# A helical minibinder against the ADP-ribose pyrophosphatase YjhB

Target, YjhB of the NUDIX family, from Microbacteriaceae: MPLSPYVLGIRERIGHDLLYLPGVSAVIERDGSYLLARTPGDDRWGIVGGGMEPVEEPVDALRREVREELGIEIVVGELLGAYGGESLVFEYPNGDVVSYATMAWSCALPDGVTDAQLRIEREELTEVAWLTPERFLAEPHHLWAERMIRDDLARRA

Starting binder, 67 residues: NDEMDKRYRRAIIQLIQKIIRAAEKLANTDDPEDREFYKRKLRRLLRQLREVIKLYARFLRRKAKNQ

Co-folded model of the target and the binder:
């Protein structure tokens, strides 16, 4: 469950009912591979991102999430699209239900930034890895992440 | 209600625990980039804690008013 003061306050009014949240996703590509991440309790590969805070511009939220989770300033490229639906509905152990509508951007690391300069937020991300599309598709992964990567691959072709 | 009171209290405790862990990480690193990362994290967590405390105080006032 997102630990957001805004969401916590909303839950006071709506309890566990379905909450729609806007989100952002950074599809980070380097030399044909994508930066994937796993979260606590989940062995499926996903894309770095998170929820937007109130009145936050989407690109500002994207930069903030990457800064918080990876410790870097991301280079933001093209908007890939908006994603939602069943694969982005989450039911938490406490009964809270969230449906995300997330905007995803094609992104890159800044010139000169190496893996050694990434500062992984281990409370958010248990593992971070560069995967080729073939490895990503062959390993456990989220459908919403697959849609984004396939769209980025299609854009590049 | 009693569930929301528990949720506010749990959120506060969890934020305090995260703050303690981030402070320990900051205290145990010499790397300037690690230090900046944990300083940013601490500032964010402290902001979040202040906001949750404000929400909880408002919740308690509403609860008292409705009695």
């Amino acid at each position: 469950m997102p630990l957001s003061p805004y969401v916590l306050g909303i839950r006071e009014r709506i309890g566990h009912d379905l909450l729609y949240l806007p989100g952002v996703s950074a599809v980070i590509e380097r030399d044909g591979s994508y930066l994937l991440a796993r979260t606590p309790g989940d062995d499926r590969w996903g894309i770095v991102g998170g929820g937007m805070e109130p009145v936050e511009e989407p690109v500002d939220a994207l930069r903030r999430e990457v800064r918080e989770e990876l410790g870097i300033e991301i280079v933001v490229g093209e908007l890939l699209g908006a994603y939602g639906g069943e694969s982005l509905v989450f039911e938490y152990p406490n009964g809270d239900v969230v449906s995300y509508a997330t905007m995803a951007w094609s992104c890159a690391l800044p010139d000169g930034v190496t893996d050694a300069q990434l500062r992984i937020e281990r409370e958010e991300l248990t593992e971070v890895a560069w995967l080729t599309p073939e490895r990503f598709l062959a390993e456990p992964h989220h459908l919403w992440a697959e849609r984004m990567i396939r769209d980025d691959l299609a854009r590049r072709a | 209600n009693d569930e929301m009171d528990k949720r506010y209290r749990r959120a506060i405790i969890q934020l305090i625990q995260k703050i303690i862990r981030a402070a320990e990480k900051l205290a145990n690193t010499d790397d300037p980039e690690d230090r900046e990362f944990y300083k940013r994290k601490l500032r964010r967590l402290l902001r979040q804690l202040r906001e949750v405390i404000k929400l909880y105080a408002r919740f308690l006032r509403r609860k008292a008013k409705n009695q």

The site had two main parts. Near the target's N-terminus, Pro5 and Leu8 offered a nonpolar surface bordered by Arg11, Glu12, His16 and Asp96. The other part of the target was highly charged, with Arg67 and Glu68 on a helix and Arg119, Glu121 and Glu123 on a loop. The binder spanned both with two helices. All structures and outcomes here were computed, not measured, and real binding may differ.

Each mutation was made in the binder, on the best design so far, which at first was the starting sequence.

## Charged side chains of helix 2

The R44H mutant's predicted grip on the target was no tighter or looser than before. Binder Arg44 had rested against target Glu68 in a salt bridge, and histidine kept a hydrogen bond to the same glutamate, which may have been enough. Elsewhere, binder Lys18 gained a salt bridge to target Glu123, while binder Asp31 lost its bridge to target Arg119. Arg44 stayed.

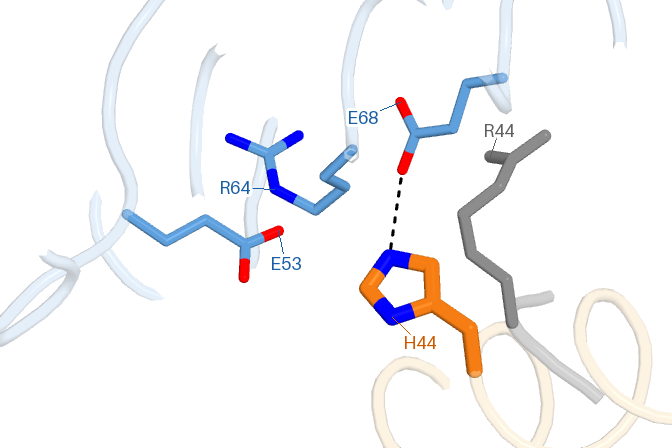
R44H beside target Glu53, Arg64 and Glu68, with the old side chain in gray, the new one in orange and target residues in blue. Each close-up shows one of several predicted models, with close polar atoms joined by dashes; the text follows the consensus of the predictions, so the two can differ.

Carrying K41P, the binder underperformed the best design so far in modelled binding. Binder Lys41 had paired with target Glu121, whereas proline found no lasting partner, and the bridge from binder Asp31 to target Arg119 also went. Proline lacks the backbone NH that a helix uses for hydrogen bonding, so either distortion or the missing charge could have been responsible. The mutation was dropped.

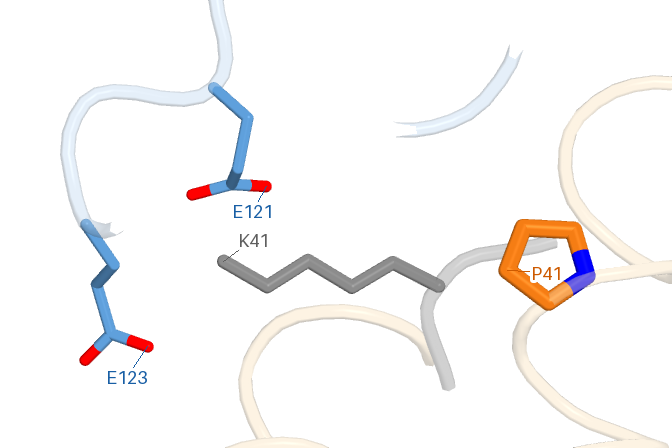
K41P with target Glu121 and Glu123.

The computed interaction of the R62K mutant kept about the same strength. Binder Arg62 had formed a salt bridge with target Glu12, which the shorter lysine only grazed, and binder Lys18 picked up contact with target Leu3. The bridge near the binder's end therefore seemed dispensable, though Arg62 was retained.

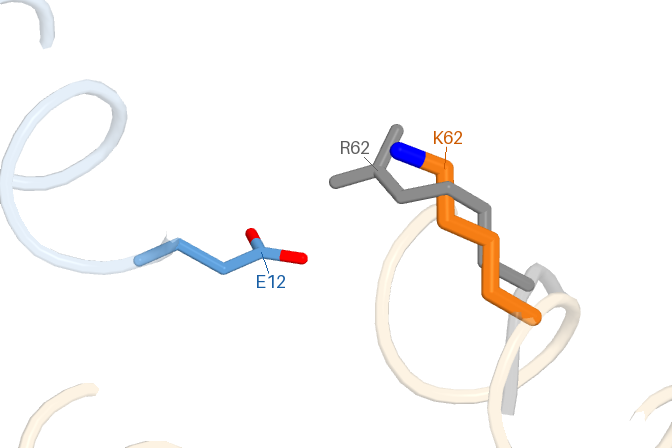
R62K with target Glu12.

## The start of helix 1 and the connecting loop

For R7Q, the predicted change in binding was a decrease. Binder Arg7 had bridged to target Asp96 while lying against target Arg11, a like charge. Glutamine only skimmed these residues and their neighbours, and binder Tyr8 lost its packing against target Leu8. The arginine's contacts apparently outweighed any repulsion, and it was kept.

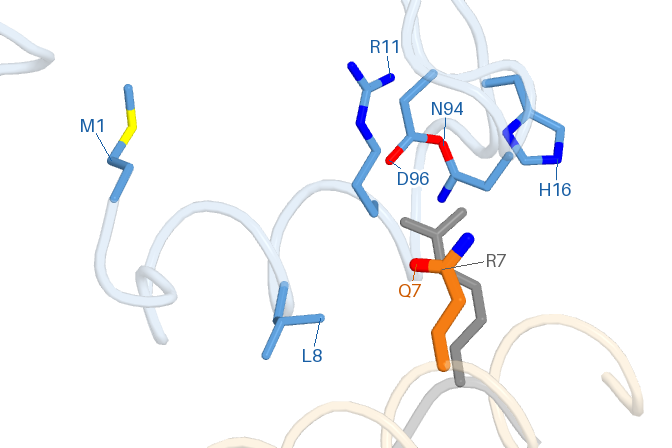
R7Q among target Leu8, Arg11, His16, Asn94 and Asp96.

With D31Q in place, the binder was expected to bind about as well as before. Asp31, in the binder's loop, gave up its salt bridge to target Arg119, and glutamine made no stable replacement. Binder Asp34 still paired with that arginine, which perhaps made Asp31 redundant. The design was left unchanged.

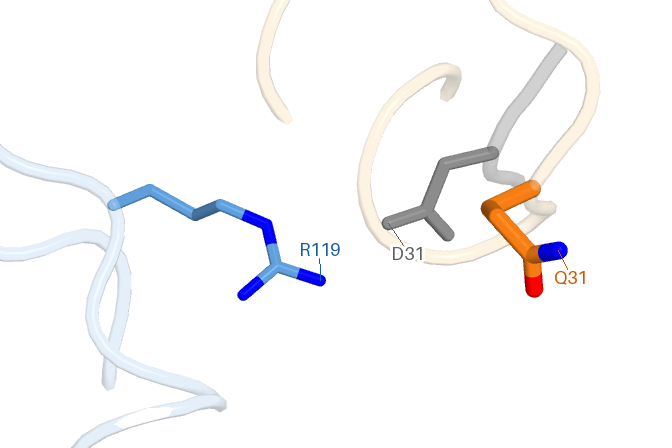
D31Q with target Arg119.

## The nonpolar patch at target Pro5

The L55F mutant's modelled hold on the target was far looser than before. Binder Leu55 had sat against target Pro5, but with phenylalanine the binder could not be placed reliably, so there were no trustworthy new contacts to read. One possibility was that the rigid ring was too bulky for this spot. Leu55 stayed.

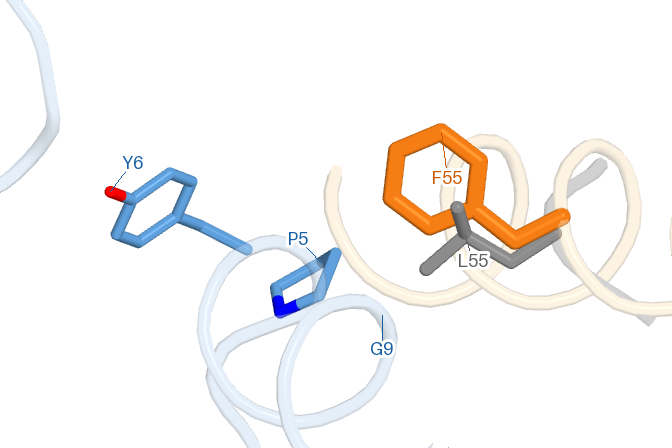
L55F with target Pro5, Tyr6 and Gly9.

The binder carrying V52T roughly matched the best design so far in predicted binding. Binder Val52 had packed against target Pro5 and Leu8; threonine, similar in shape but polar, hardly reached them, and binder Gln48 also came away from that proline. Meanwhile binder Gln14, Leu15 and Lys18 settled against target Pro2, possibly compensating. The mutation was not adopted.

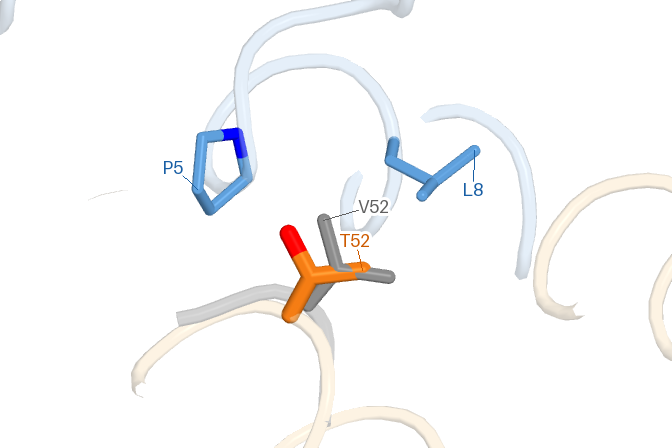
V52T with target Pro5 and Leu8.

## The target's charged loop and first helix

The interaction made by the A22K mutant gained predicted strength over the best design so far. Binder Ala22 had made no persistent contact, whereas lysine formed salt bridges with target Glu121 and Glu123. A long, positive side chain probably suited this position because it could reach acidic groups that alanine left unused. A22K was carried forward.

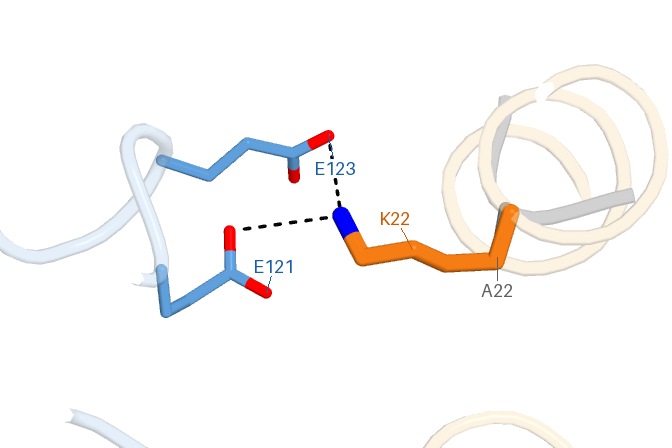
A22K with target Glu121 and Glu123.

For Q48N, made on the design now containing Lys22, computed binding showed essentially no change. Binder Gln48 had leaned on target Pro5, and asparagine did the same despite being one methylene shorter. The exact length seemed unimportant, and Gln48 remained.

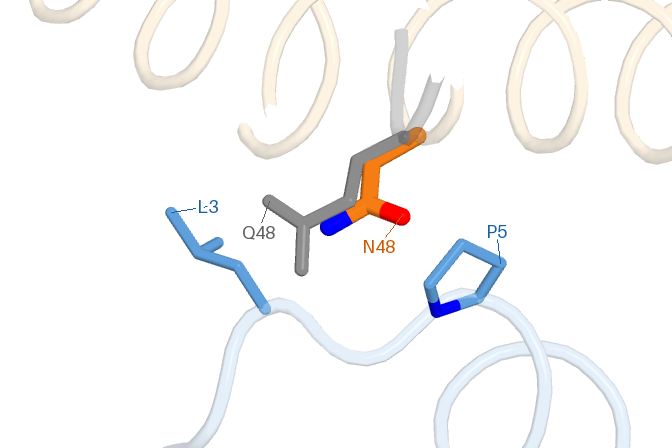
Q48N with target Leu3 and Pro5.

With E3Q, the binder's expected affinity stayed about level. Binder Glu3 had hydrogen-bonded to target His16, while glutamine only brushed it. That bond, close to the binder's N-terminus, probably contributed little. The mutation was set aside.

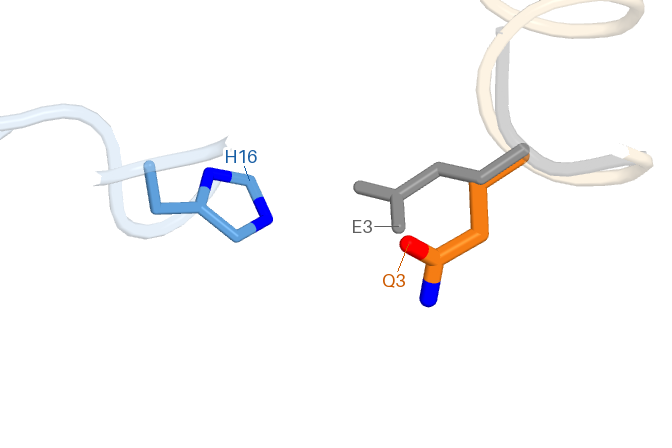
E3Q with target His16.

The R7N mutant's predicted grip was looser than that of the best design so far. Binder Asn7 had only glancing contact with target Leu8, and reproduced neither the arginine's salt bridge to target Asp96 nor its packing against target Arg11. Binder Leu15 also lost a contact it had by then made with target Leu3. Both shorter, neutral amides had now fallen behind arginine, suggesting a need for its reach, its charge or both. Arg7 stayed.

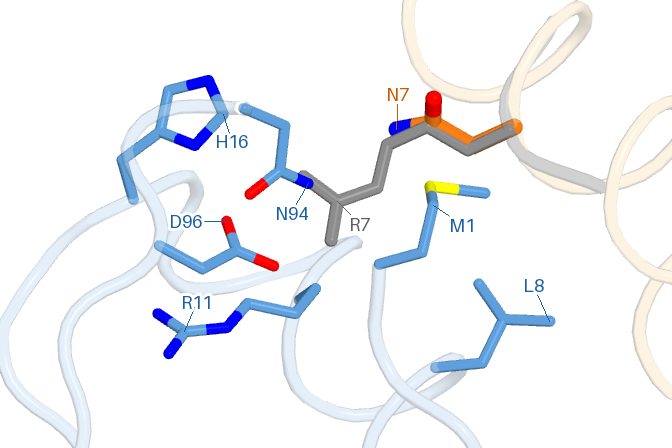
R7N among target Leu8, Arg11, His16, Asn94 and Asp96.

Carrying M4F, the binder was on a par with the best design so far in modelled binding. Binder Met4 had lain against target Arg11 and Glu12, and phenylalanine extended that contact to target Leu8. Binder Tyr8 also gained packing against target Glu12, and binder Arg7 no longer held its charge close to target Arg11. The contacts did not explain why these seemingly helpful shifts brought no gain. Met4 was retained.

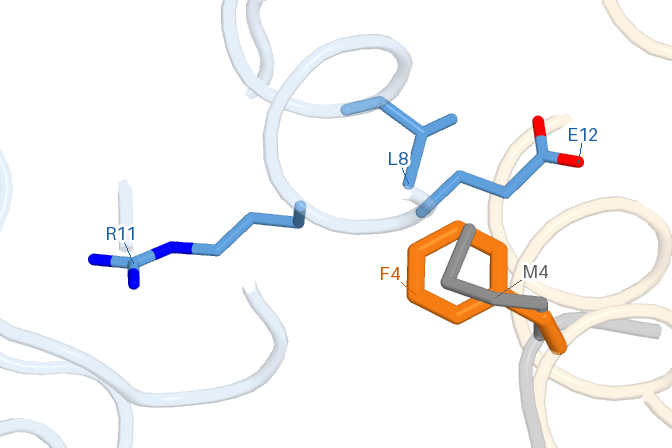
M4F with target Leu8, Arg11 and Glu12.

The F37L mutant's interaction roughly held its computed strength. Binder Phe37 had covered target Gly71, Arg119 and Glu121, and leucine kept all but the glutamate. Among other shifts, binder Lys41 moved its packing from target Glu121 to Glu68, and binder Lys18 gained a salt bridge to target Glu123. An aromatic ring appeared unnecessary here, but Phe37 remained.

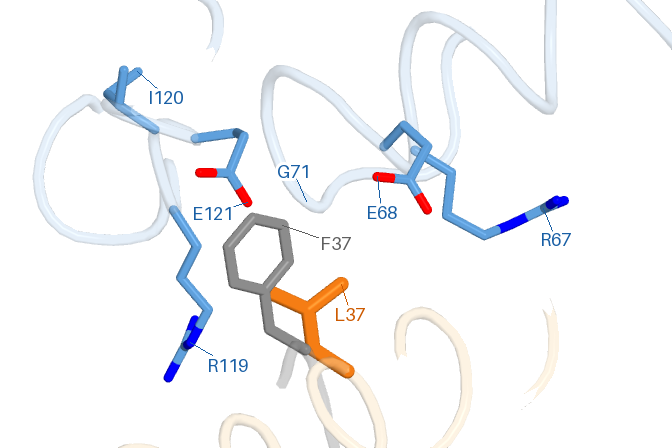
F37L with target residues including Glu68, Gly71, Arg119 and Glu121.

For K22Q, predicted binding went down. Binder Lys22 had bridged to target Glu121 and Glu123, whereas glutamine scarcely met the former. Binder Asp31 also lost target Arg119, while binder Arg40 gained a bridge to target Glu73, among other rearrangements. Since both alanine and glutamine trailed lysine, positive charge was the likeliest source of its benefit. Lys22 was kept.

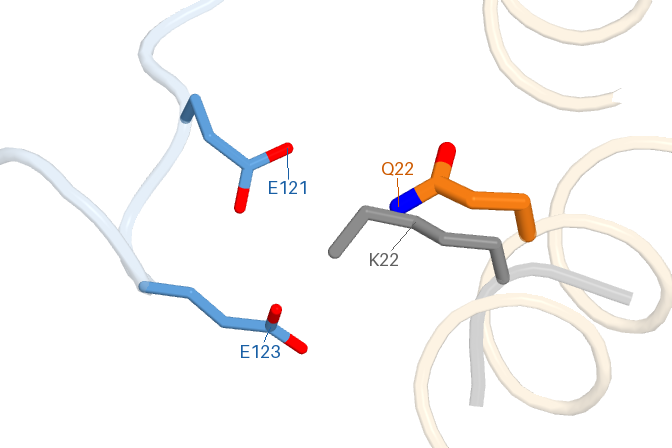
K22Q with target Glu121 and Glu123.

## The middle of helix 1

With L15Y in place, the binder was expected to bind the target better. Binder Leu15 had rested on target Leu3; tyrosine instead lay against target Pro2 and hydrogen-bonded to the backbone of target Leu3. Binder Gln14 and Lys18 joined it at that proline, and binder Tyr8 gained packing against target Glu12. Aromatic rings pair well with proline, and tyrosine's polar tip may have helped to secure the target's N-terminal segment. L15Y was carried forward alongside A22K.

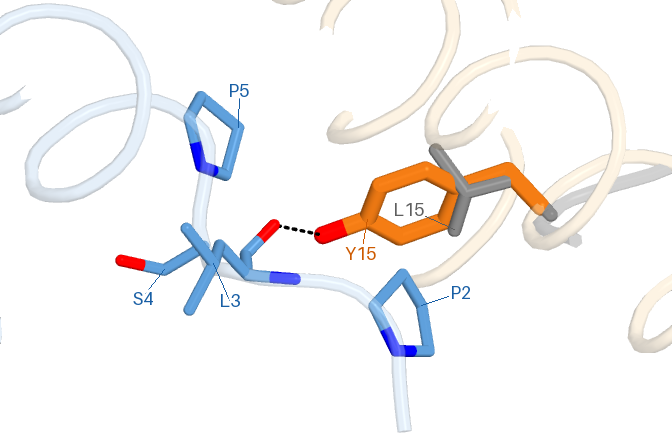
L15Y with target Pro2, Leu3, Ser4 and Pro5.

The K18R mutant's modelled hold was about as tight as that of the design containing Tyr15 and Lys22. Binder Lys18 had touched target Met1 and Pro2 and bridged to target Glu123. Arginine preserved all of this and added packing against the glutamate, while binder Arg47 gained a bridge to target Glu53. Either long, positive side chain seemed to serve, and Lys18 stayed.

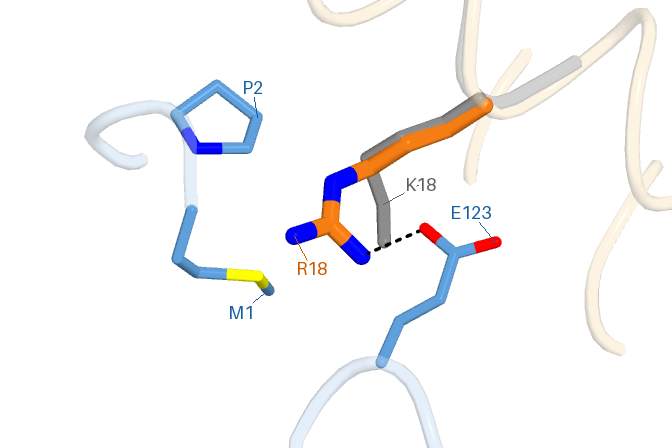
K18R with target Met1, Pro2 and Glu123.

## The start of helix 2 and the target's N-terminus

The binder carrying R35K performed much like the best design so far in predicted binding. Neither arginine nor lysine at this position made sustained contact with the target, and the charge was conserved, which fitted the flat result. Binder Met4 gained contact with target Leu8 to no evident effect. The mutation was not taken up.

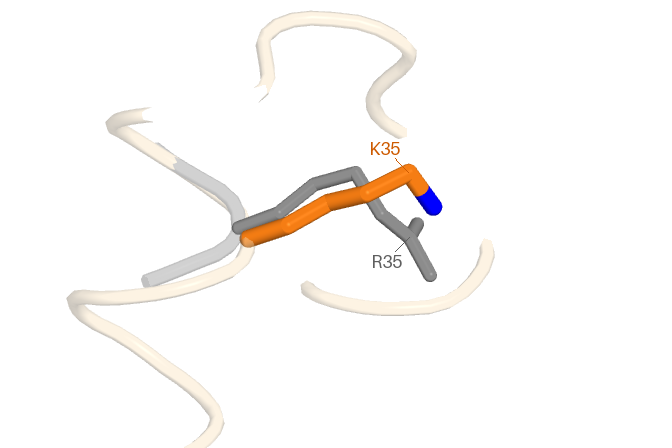
R35K, with no target residue near enough to be drawn.

The interaction made by the E33Q mutant retained its computed strength. Binder Glu33 had formed a salt bridge with target Arg119. Glutamine hydrogen-bonded to that arginine and to the backbone of target Gln117, and nestled against both. These neutral contacts may have offset the lost charge pair. Glu33 remained.

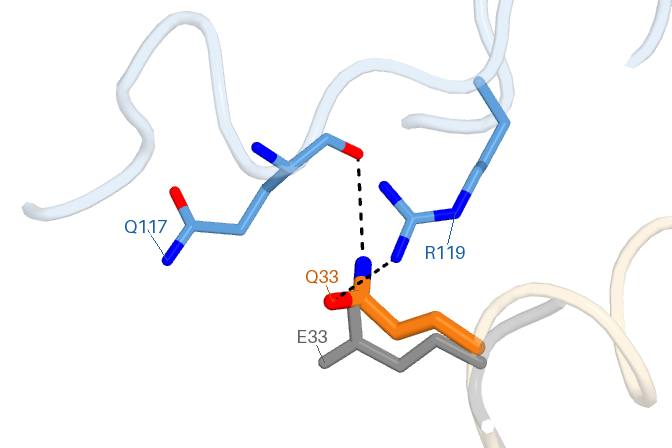
E33Q with target Gln117 and Arg119.

For Y15V, the prediction was a decrease in binding. Binder Val15 rested on target Leu3, as leucine had, without the tyrosine's backbone hydrogen bond or its contact with target Pro2. Binder Gln14 and Lys18 left that proline too, and binder Tyr8 lost packing against target Glu12. New contacts from binder Gln48 and Val52 to target Leu3 evidently did not compensate. With leucine and valine both behind tyrosine, an aliphatic side chain seemed insufficient, and Tyr15 was kept.

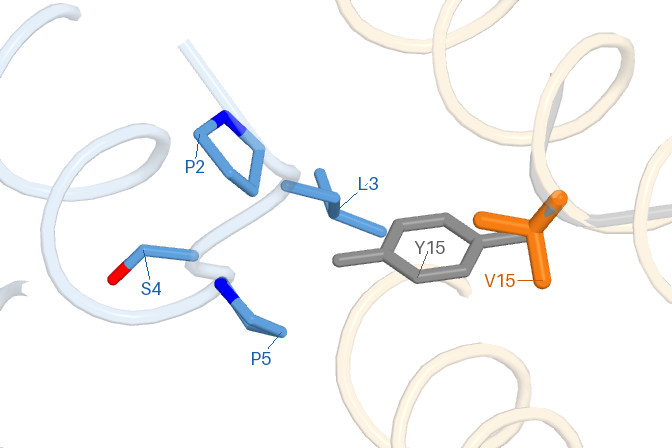
Y15V with target Pro2, Leu3, Ser4 and Pro5.

## The whole interface

The best design overall carried A22K and L15Y. It was predicted to bind far better than the starting binder, and its interface was modelled with confidence.

Final binder: NDEMDKRYRRAIIQYIQKIIRKAEKLANTDDPEDREFYKRKLRRLLRQLREVIKLYARFLRRKAKNQ

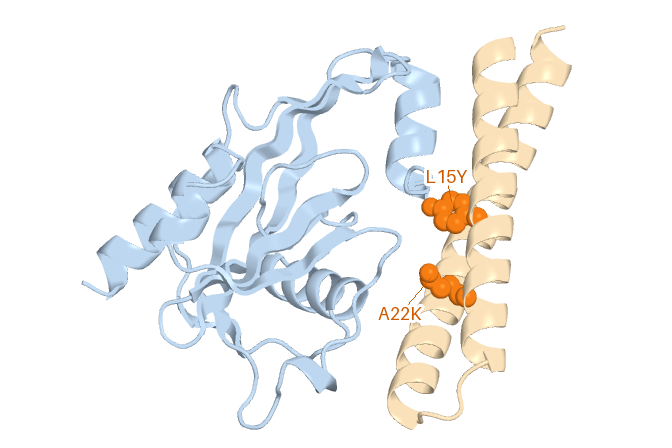
The final complex, with the target in pale blue, the binder in pale orange and the side chains introduced by L15Y and A22K as orange spheres.

The predictions favored a binder that held both the target's N-terminal segment and its charged loop. On binder helix 1, that meant a long, positive arginine at position 7 for target Asp96, tyrosine at 15 for target Pro2 and the Leu3 backbone, and lysine at 22 for target Glu121 and Glu123. On binder helix 2, they favored keeping lysine at 41, facing target Glu68 and Glu121, and leucine at 55 against target Pro5.

The single substitutions tried at binder positions 3, 4, 18, 31, 33, 35, 37, 44, 48, 52 and 62 left predicted binding about the same, even where a salt bridge disappeared. The choices to avoid, by these predictions, were neutral amides at binder position 7, leucine or valine at 15, alanine or glutamine at 22, proline at 41 and, above all, phenylalanine at 55.